The target is the tRNA-Thr(GGU) m(6)t(6)A37 methyltransferase TsaA from Methanomicrobiales.

Target sequence: MTTVECVPIGFVRSPYRVRGDAPRQGRLVDTVAEIHIYDAYLPGLEDIERSSHLIVLYWLDRAERGLLRATPPGETRERGVFSTRSPARPNPIGLGIVDLVRRNGGVLVVRGLDALDGTPVLDIKPYSPEIDCIPGATGGWRIKKEAGSGAA

Starting minibinder: MSKYTKKIKKVIDRLAKEFPNFEFEYEKNGEHEAFFGTHKNTGVEYQFAYDPEDKTYKLFEIQNYGSNQKAKLLQQFKKVDDLEAAAREYLSR

This is the structural model for those sequences.
Amino acid sequence: MTTVECVPIGFVRSPYRVRGDAPRQGRLVDTVAEIHIYDAYLPGLEDIERSSHLIVLYWLDRAERGLLRATPPGETRERGVFSTRSPARPNPIGLGIVDLVRRNGGVLVVRGLDALDGTPVLDIKPYSPEIDCIPGATGGWRIKKEAGSGAA
Amino acid sequence: MSKYTKKIKKVIDRLAKEFPNFEFEYEKNGEHEAFFGTHKNTGVEYQFAYDPEDKTYKLFEIQNYGSNQKAKLLQQFKKVDDLEAAAREYLSR
Repeated sequence: MTTVECVPIGFVRSPYRVRGDAPRQGRLVDTVAEIHIYDAYLPGLEDIERSSHLIVLYWLDRAERGLLRATPPGETRERGVFSTRSPARPNPIGLGIVDLVRRNGGVLVVRGLDALDGTPVLDIKPYSPEIDCIPGATGGWRIKKEAGSGAA
Repeated sequence: MSKYTKKIKKVIDRLAKEFPNFEFEYEKNGEHEAFFGTHKNTGVEYQFAYDPEDKTYKLFEIQNYGSNQKAKLLQQFKKVDDLEAAAREYLSR
């Protein structure tokens, strides 16, 4: 029985206070938020401004844990949780890809982070299109179309 | 829109008149069709859909942390009128 220990490197400041505050339709309407990095990890921010976009891994500390099945919104039957983006999973790790707007010391001002205020941040990586972008990928995300397309 | 989803639409049209504090939206993604009803002030969100595999109308609550989302099944019914009755109870809360 082996466990892995993660130590948060910081926390989120955002306008989203409780579960449900970030609308399900939180698509292109990007909220500005802050990521506050603890003093011990400040050296890790060196050169971070070279990146226009960051991958942020955060802990959904308010999510139910231990579920192996979930129904994605829009579907009617459960799927294995790893084929979904349900927060209720064995390790509720959130992943956000955000615009880095600016850095002020240990504070990163970002756009597009959907995490609740106070959410622990586990790690940050630069977003690299050469590594992280697969334009031909299929499956996974529900694609919402404009209203009435099926009725016209 | 399938014939079963059209039956749900008739329910949704009535519910939208009865509950003006809710906004309703239709969504289709591949074979999946659903209506979502969201309370304009609180953000509480419900999903209405027909499951052709078990031939039931299903009512869900959407639970989310931004883009991390799931649909929690609340009740399911063979008849759309029973879905409508249950929906009125949830939307009245």

All structures and binding outcomes here are computed predictions, and none has been tested experimentally.

## Positions 62 and 66

What happens when the binder takes on Ile62Gln and Gly66Phe? Predicted affinity falls sharply, and no reliable bound arrangement emerges. Ile62 originally rests against target Pro73, while Gly66 grazes target Ala22 and Asp114. Losing a nonpolar contact or crowding a tight loop could each be responsible.

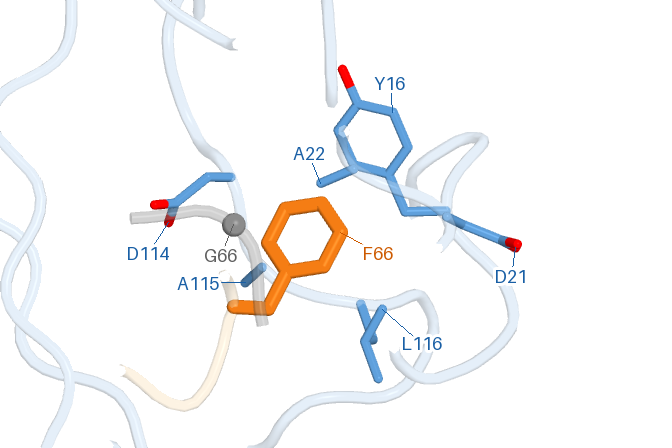
Gly66Phe overlaid on the parent's pose near target Ala22 and Asp114, with the old side chain gray, the new one orange and target residues blue. These views use one predicted model apiece and draw its polar contacts as dashes; the text follows the consensus of the predictions, so the two can differ.

## A pair of leucines

How do Ala49Leu and Glu53Leu fare? They are predicted to destabilize the complex severely, leaving its geometry uncertain. In the parent sequence, Ala49 skims target Thr76 and Glu53 lies against target Arg77. Leucine may be too bulky for the first spot or too greasy for the second.

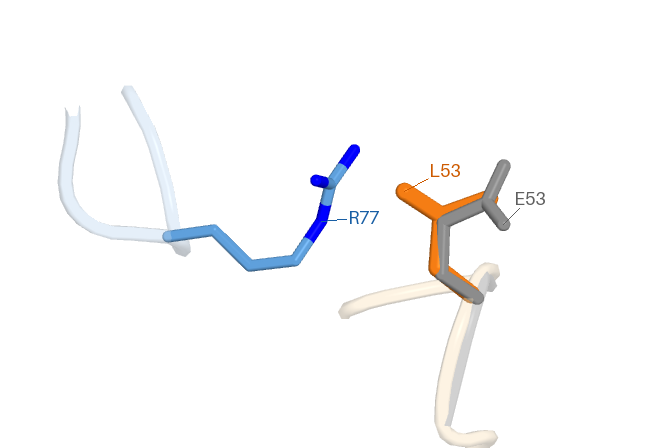
Glu53Leu overlaid on the parent's pose beside target Arg77.

## Positions 63 and 67

Do Gln63Trp and Ser67Ala make a difference? Predicted binding is essentially unchanged, so the parent sequence stays. Tryptophan makes fuller contact with target Arg19. Ala67 loses serine's side-chain hydrogen bond to target Asp114 but keeps the backbone one, so the hydroxyl may be dispensable, or the edits may offset each other.

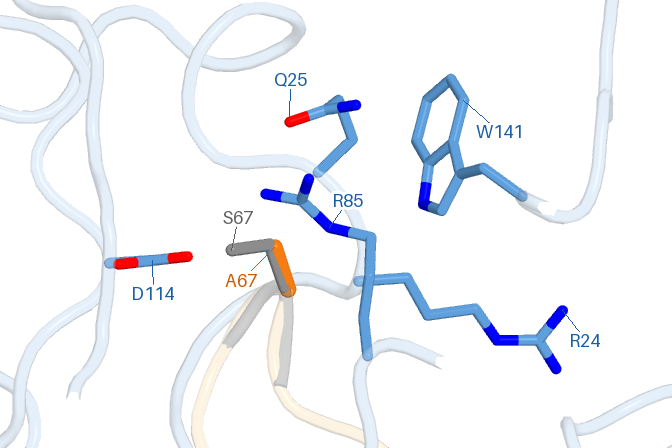
Ser67Ala with target Arg24, Arg85 and Asp114.

## Histidine and serine

What about Glu25His with Gln69Ser? Predicted affinity holds about level, and neither edit is kept. His25 finds a new contact with target Lys145. Ser69 gives up a hydrogen bond to the backbone of target Arg24, yet still touches Arg24 and Pro73 and pairs backbone to backbone with Arg85.

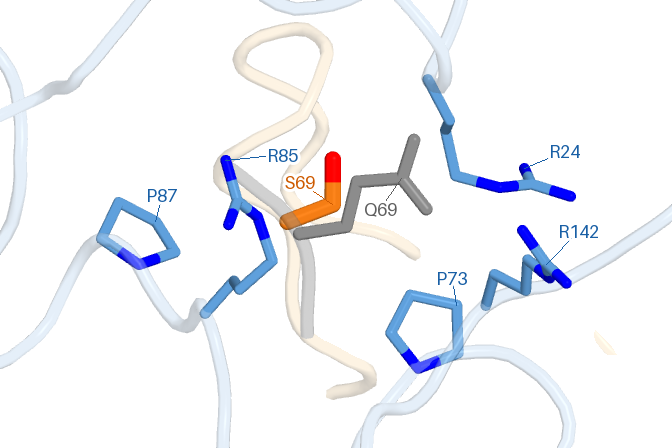
Gln69Ser among target Arg24, Pro73 and Arg85.

## Two asparagines

What comes of Asn64Tyr and Asn68Met? The pair is predicted to boost binding, and both edits enter the parent sequence. Tyr64 keeps its backbone bond to target Gly20 and now leans on and hydrogen-bonds to target Arg24. Met68 trades a hydrogen bond with target Tyr58 for broader contact, adding Arg85, Ser86 and Arg89 to Leu60 and Pro87.

The binder's Tyr65 also gains hydrogen bonds to target Asp61. Fuller packing plausibly helps, though neither edit can claim the credit alone.

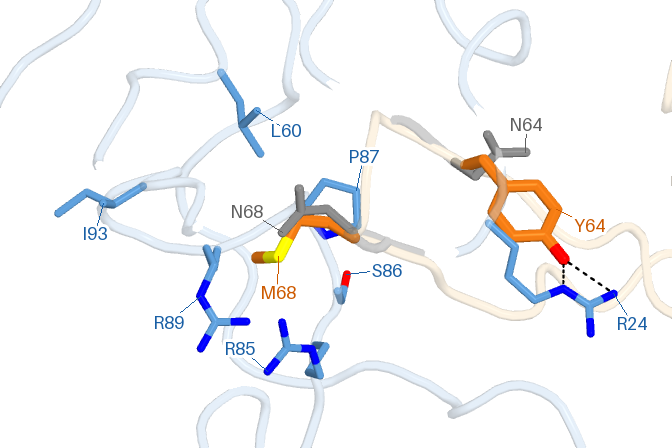
Asn68Met and Asn64Tyr with target Arg24, Leu60, Arg85 and Pro87.

## Methionine at 51

What does Asp51Met do? Predicted binding is reduced, and the aspartate stays. Methionine still touches target Thr76 and Arg77 but cannot form the salt bridge to Arg77. A nonpolar side chain seems a poor match for this polar patch.

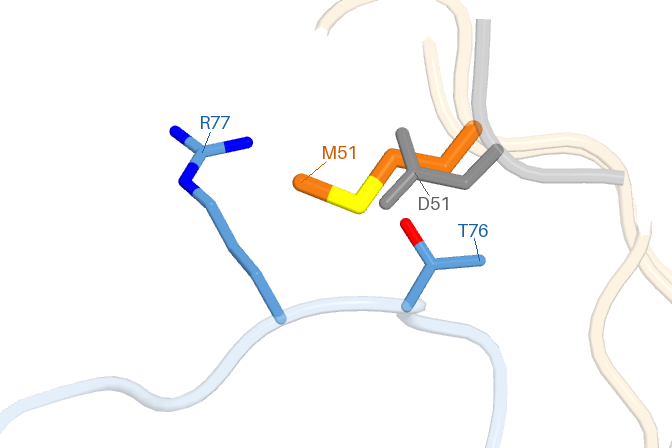
Asp51Met beside target Thr76 and Arg77.

## Glutamine at 71

How does the complex respond to Ala71Gln? Predicted affinity drops steeply, with no dependable placement of the binder. Ala71 sits against target Thr71, and their backbones hydrogen-bond. That close approach probably leaves too little room for glutamine.

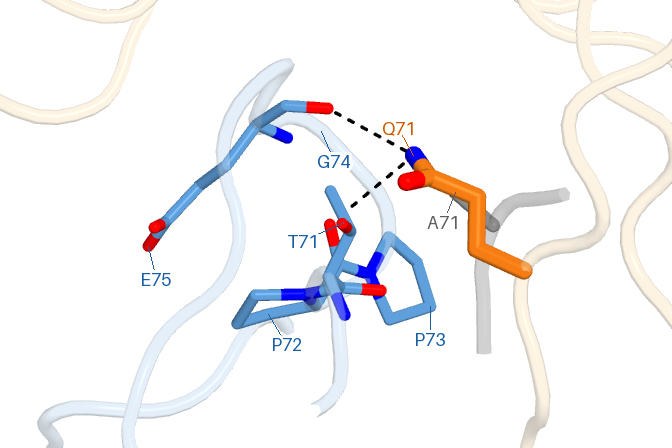
Ala71Gln by target Thr71, Pro72 and Pro73.

## Positions 58 and 64

Where do Lys58Thr and Tyr64Glu lead? They are predicted to diminish binding and are dropped. Thr58 removes a positive charge near target Arg77 and only brushes Thr76. Glu64 still touches target Arg24 and bonds to its backbone, but the link to Gly20 disappears, as do the binder's Tyr65 bonds to target Asp61. Those losses may outweigh any relief of charge repulsion.

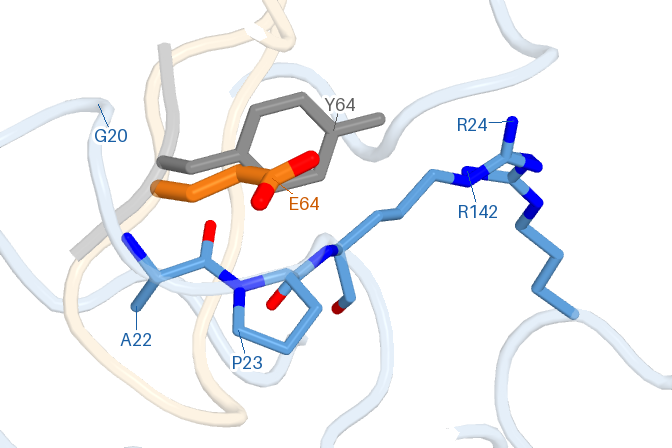
Tyr64Glu near target Gly20 and Arg24.

## Positions 49 and 58

What follows from Ala49Lys and Lys58Glu? Predicted binding is greatly reduced, and no convincing complex forms. Glutamate at 58 ought to suit nearby target Arg77, which casts suspicion on the long lysine replacing Ala49 beside Thr76. Both designs that enlarge Ala49 fare badly, although each carries a second edit.

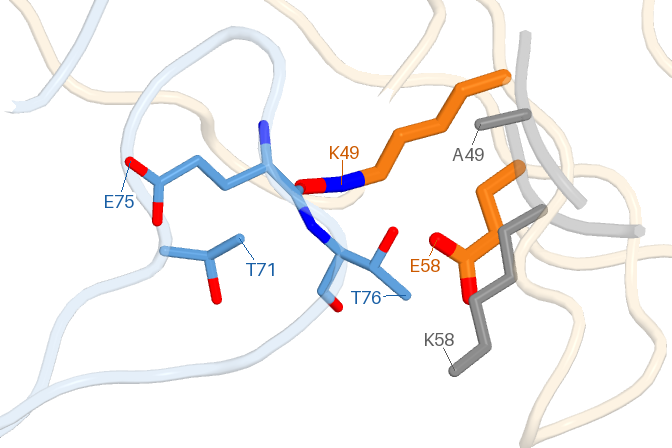
Ala49Lys and Lys58Glu near target Thr71, Glu75 and Thr76.

## Alanine at 69

What is the effect of Gln69Ala? It is predicted to stabilize the complex and joins the parent sequence. Alanine retains glutamine's contacts with target Pro73 and Trp141 and the backbone pairing with Arg85, while the binder's Lys70 gains contact with target Ala88. So small a shift hardly explains the gain, but a methyl group may fit here more easily than a flexible amide.

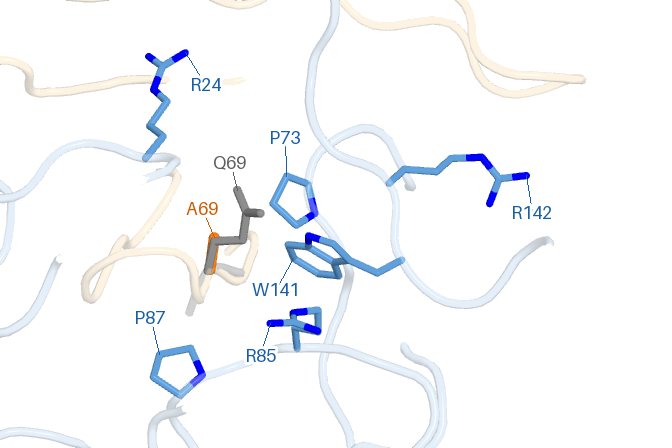
Gln69Ala with target Pro73, Arg85 and Trp141.

## Positions 68 and 70

Do Met68Tyr and Lys70Arg change the picture? Predicted affinity stays much the same, and the parent sequence stands. Tyr68 exchanges target Ser86 and Arg89 for Gly94 and a hydrogen bond to the Leu95 backbone. Arg70 preserves the salt bridge to target Glu64 but leaves Ser86 and Ala88. Gains and losses may roughly cancel.

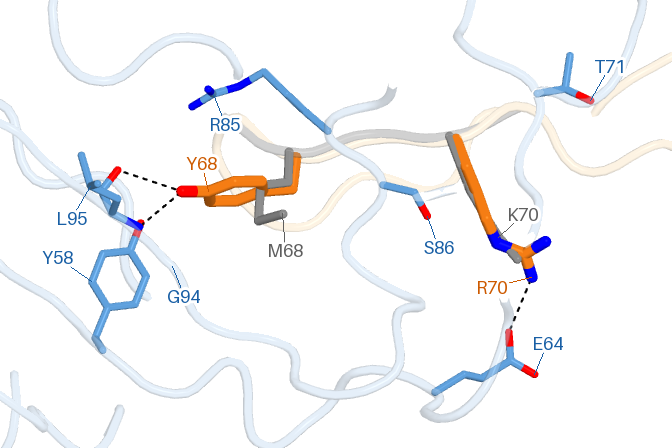
Met68Tyr and Lys70Arg with target Glu64, Arg85, Gly94 and Leu95.

## Lysine and glutamine

How about Asn29Lys with Asp51Gln? Predicted binding is about unchanged, so neither is adopted. Lys29 swaps contact with target Arg142 for a hydrogen bond to the Gly140 backbone. Gln51 stays against target Thr76 and Arg77 without a salt bridge, as methionine does. Polarity may therefore matter more than charge here, unless Lys29 is compensating.

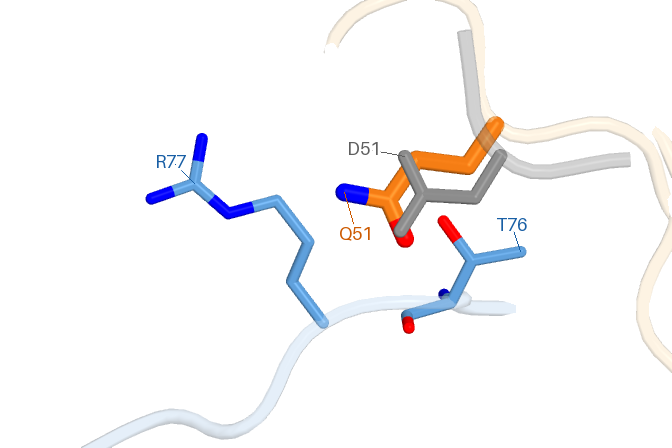
Asp51Gln next to target Thr76 and Arg77.

## A pair of serines

What do Tyr64Ser and Ala69Ser bring? Predicted affinity neither rises nor falls appreciably, and the parent sequence is retained. Ser64 maintains contact with target Arg24 and forms a backbone bond to Gly20. Ser69 keeps target Pro73 and Arg85 while exchanging Trp141 for Arg24. The binder's Glu61 gains a salt bridge to target Arg19 as its Glu45 loses one to Lys144. A ring at 64 appears optional.

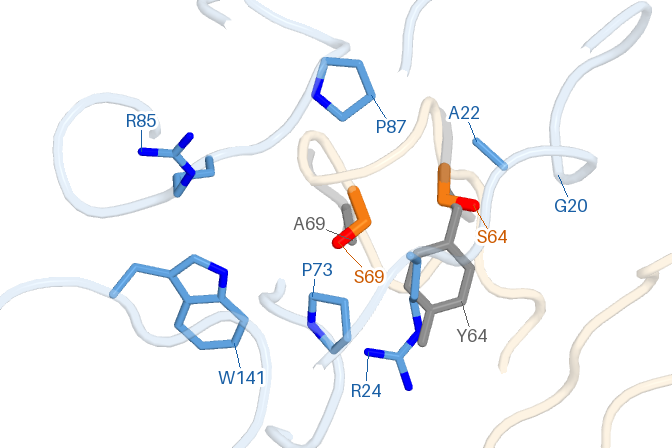
Ala69Ser and Tyr64Ser with target Gly20, Arg24, Pro73 and Arg85.

## Glycine at 65

What happens with Tyr65Gly? The edit is predicted to destabilize the complex and is left behind. Tyrosine nestles among target Arg19, Leu60, Arg62, Ala63, Pro87 and Leu116, hydrogen-bonding to Asp61 and the Arg62 backbone. Glycine only just reaches Leu60 and Pro87, presumably leaving the pocket empty.

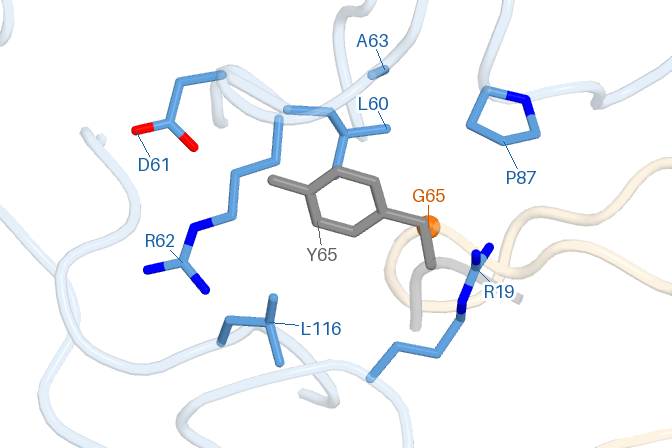
Tyr65Gly among target Arg19, Leu60, Asp61, Pro87 and Leu116.

## Two phenylalanines

How do Tyr65Phe and Lys70Phe compare with the parent sequence? Predicted affinity falls, and both are discarded. Phe65 keeps most of the pocket contacts but loses target Leu116 and the hydrogen bonds to Asp61 and Arg62. Phe70 lies along target Ser86, Pro87 and Ala88, without the salt bridge to Glu64. Either polar loss could account for the decline.

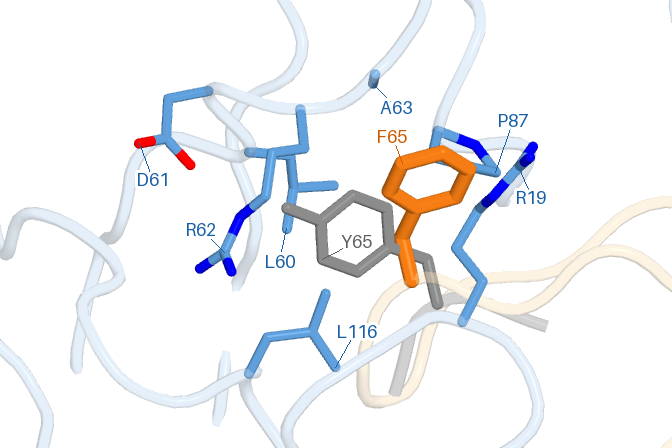
Tyr65Phe among target Leu60, Asp61, Arg62 and Leu116.

## Positions 34 and 64

What results from Ala34Gln and Tyr64Asp? They are predicted to diminish binding drastically, so the parent sequence remains. Gln34 touches target Gly74 just as alanine does, whereas Asp64 has only glancing contact with target Arg24 and its neighbors. The binder's Tyr65 again loses its bonds to target Asp61, as it does with glutamate at 64. An acid here may unsettle the adjacent tyrosine, though Gln34 could share the blame.

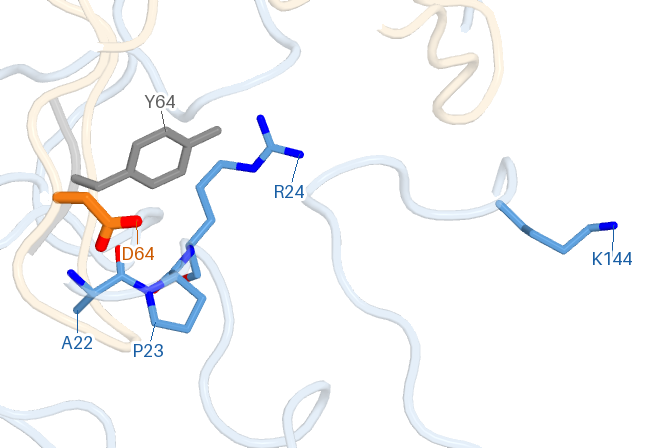
Tyr64Asp near target Ala22, Arg24 and Lys144.

## Aspartate and arginine

What do Gln63Asp and Lys70Arg do together? Predicted binding is improved, and both edits are kept. Where Gln63 has no lasting contact, Asp63 forms a salt bridge with target Arg19, and the binder's Tyr64 adds a backbone hydrogen bond to that arginine. Arg70 holds on to target Glu64 and Ala88 but releases Ser86. The new charge pair is the likelier cause, although neither edit is tested alone.

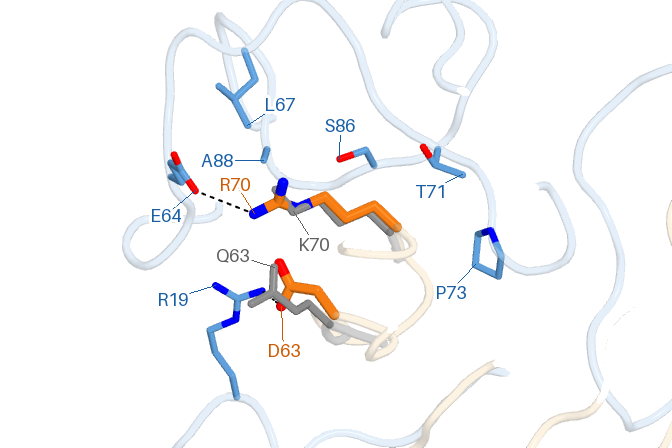
Lys70Arg and Gln63Asp with target Arg19, Glu64 and Ala88.

## What this target wants

The best design combines Gln63Asp, Asn64Tyr, Asn68Met, Gln69Ala and Lys70Arg, and its predicted binding is far better than that of the starting sequence.

Final sequence: MSKYTKKIKKVIDRLAKEFPNFEFEYEKNGEHEAFFGTHKNTGVEYQFAYDPEDKTYKLFEIDYYGSMARAKLLQQFKKVDDLEAAAREYLSR

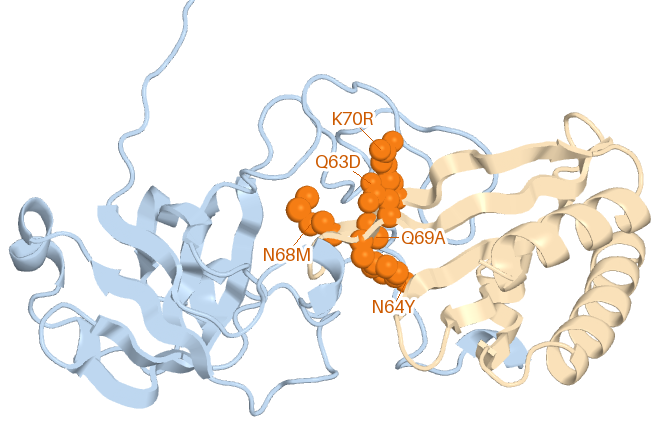
The final complex, with the target pale blue, the binder pale orange and side chains changed from the start as orange spheres.

Binder positions 63 to 71 carry much of the modelled interface. The predictions favor tyrosine at 65, filling the pocket by target Leu60 and Pro87, and a large side chain such as methionine or tyrosine at 68. They prefer alanine at 69, where serine also seems tolerated, and at 71, both of which pair their backbones with the target's.

Around this core, they favor complementary charges: an acid at 63 for target Arg19, lysine or arginine at 70 for target Glu64, and an acidic or at least polar residue at 51 for target Arg77. Tyrosine or serine suits 64.

The predictions argue against glutamine at 71, glycine at 65 and methionine at 51. Less certainly, since the evidence comes from paired edits, they disfavor bulk at 49 or 66, an acid at 64, and giving up Ile62 or Glu53.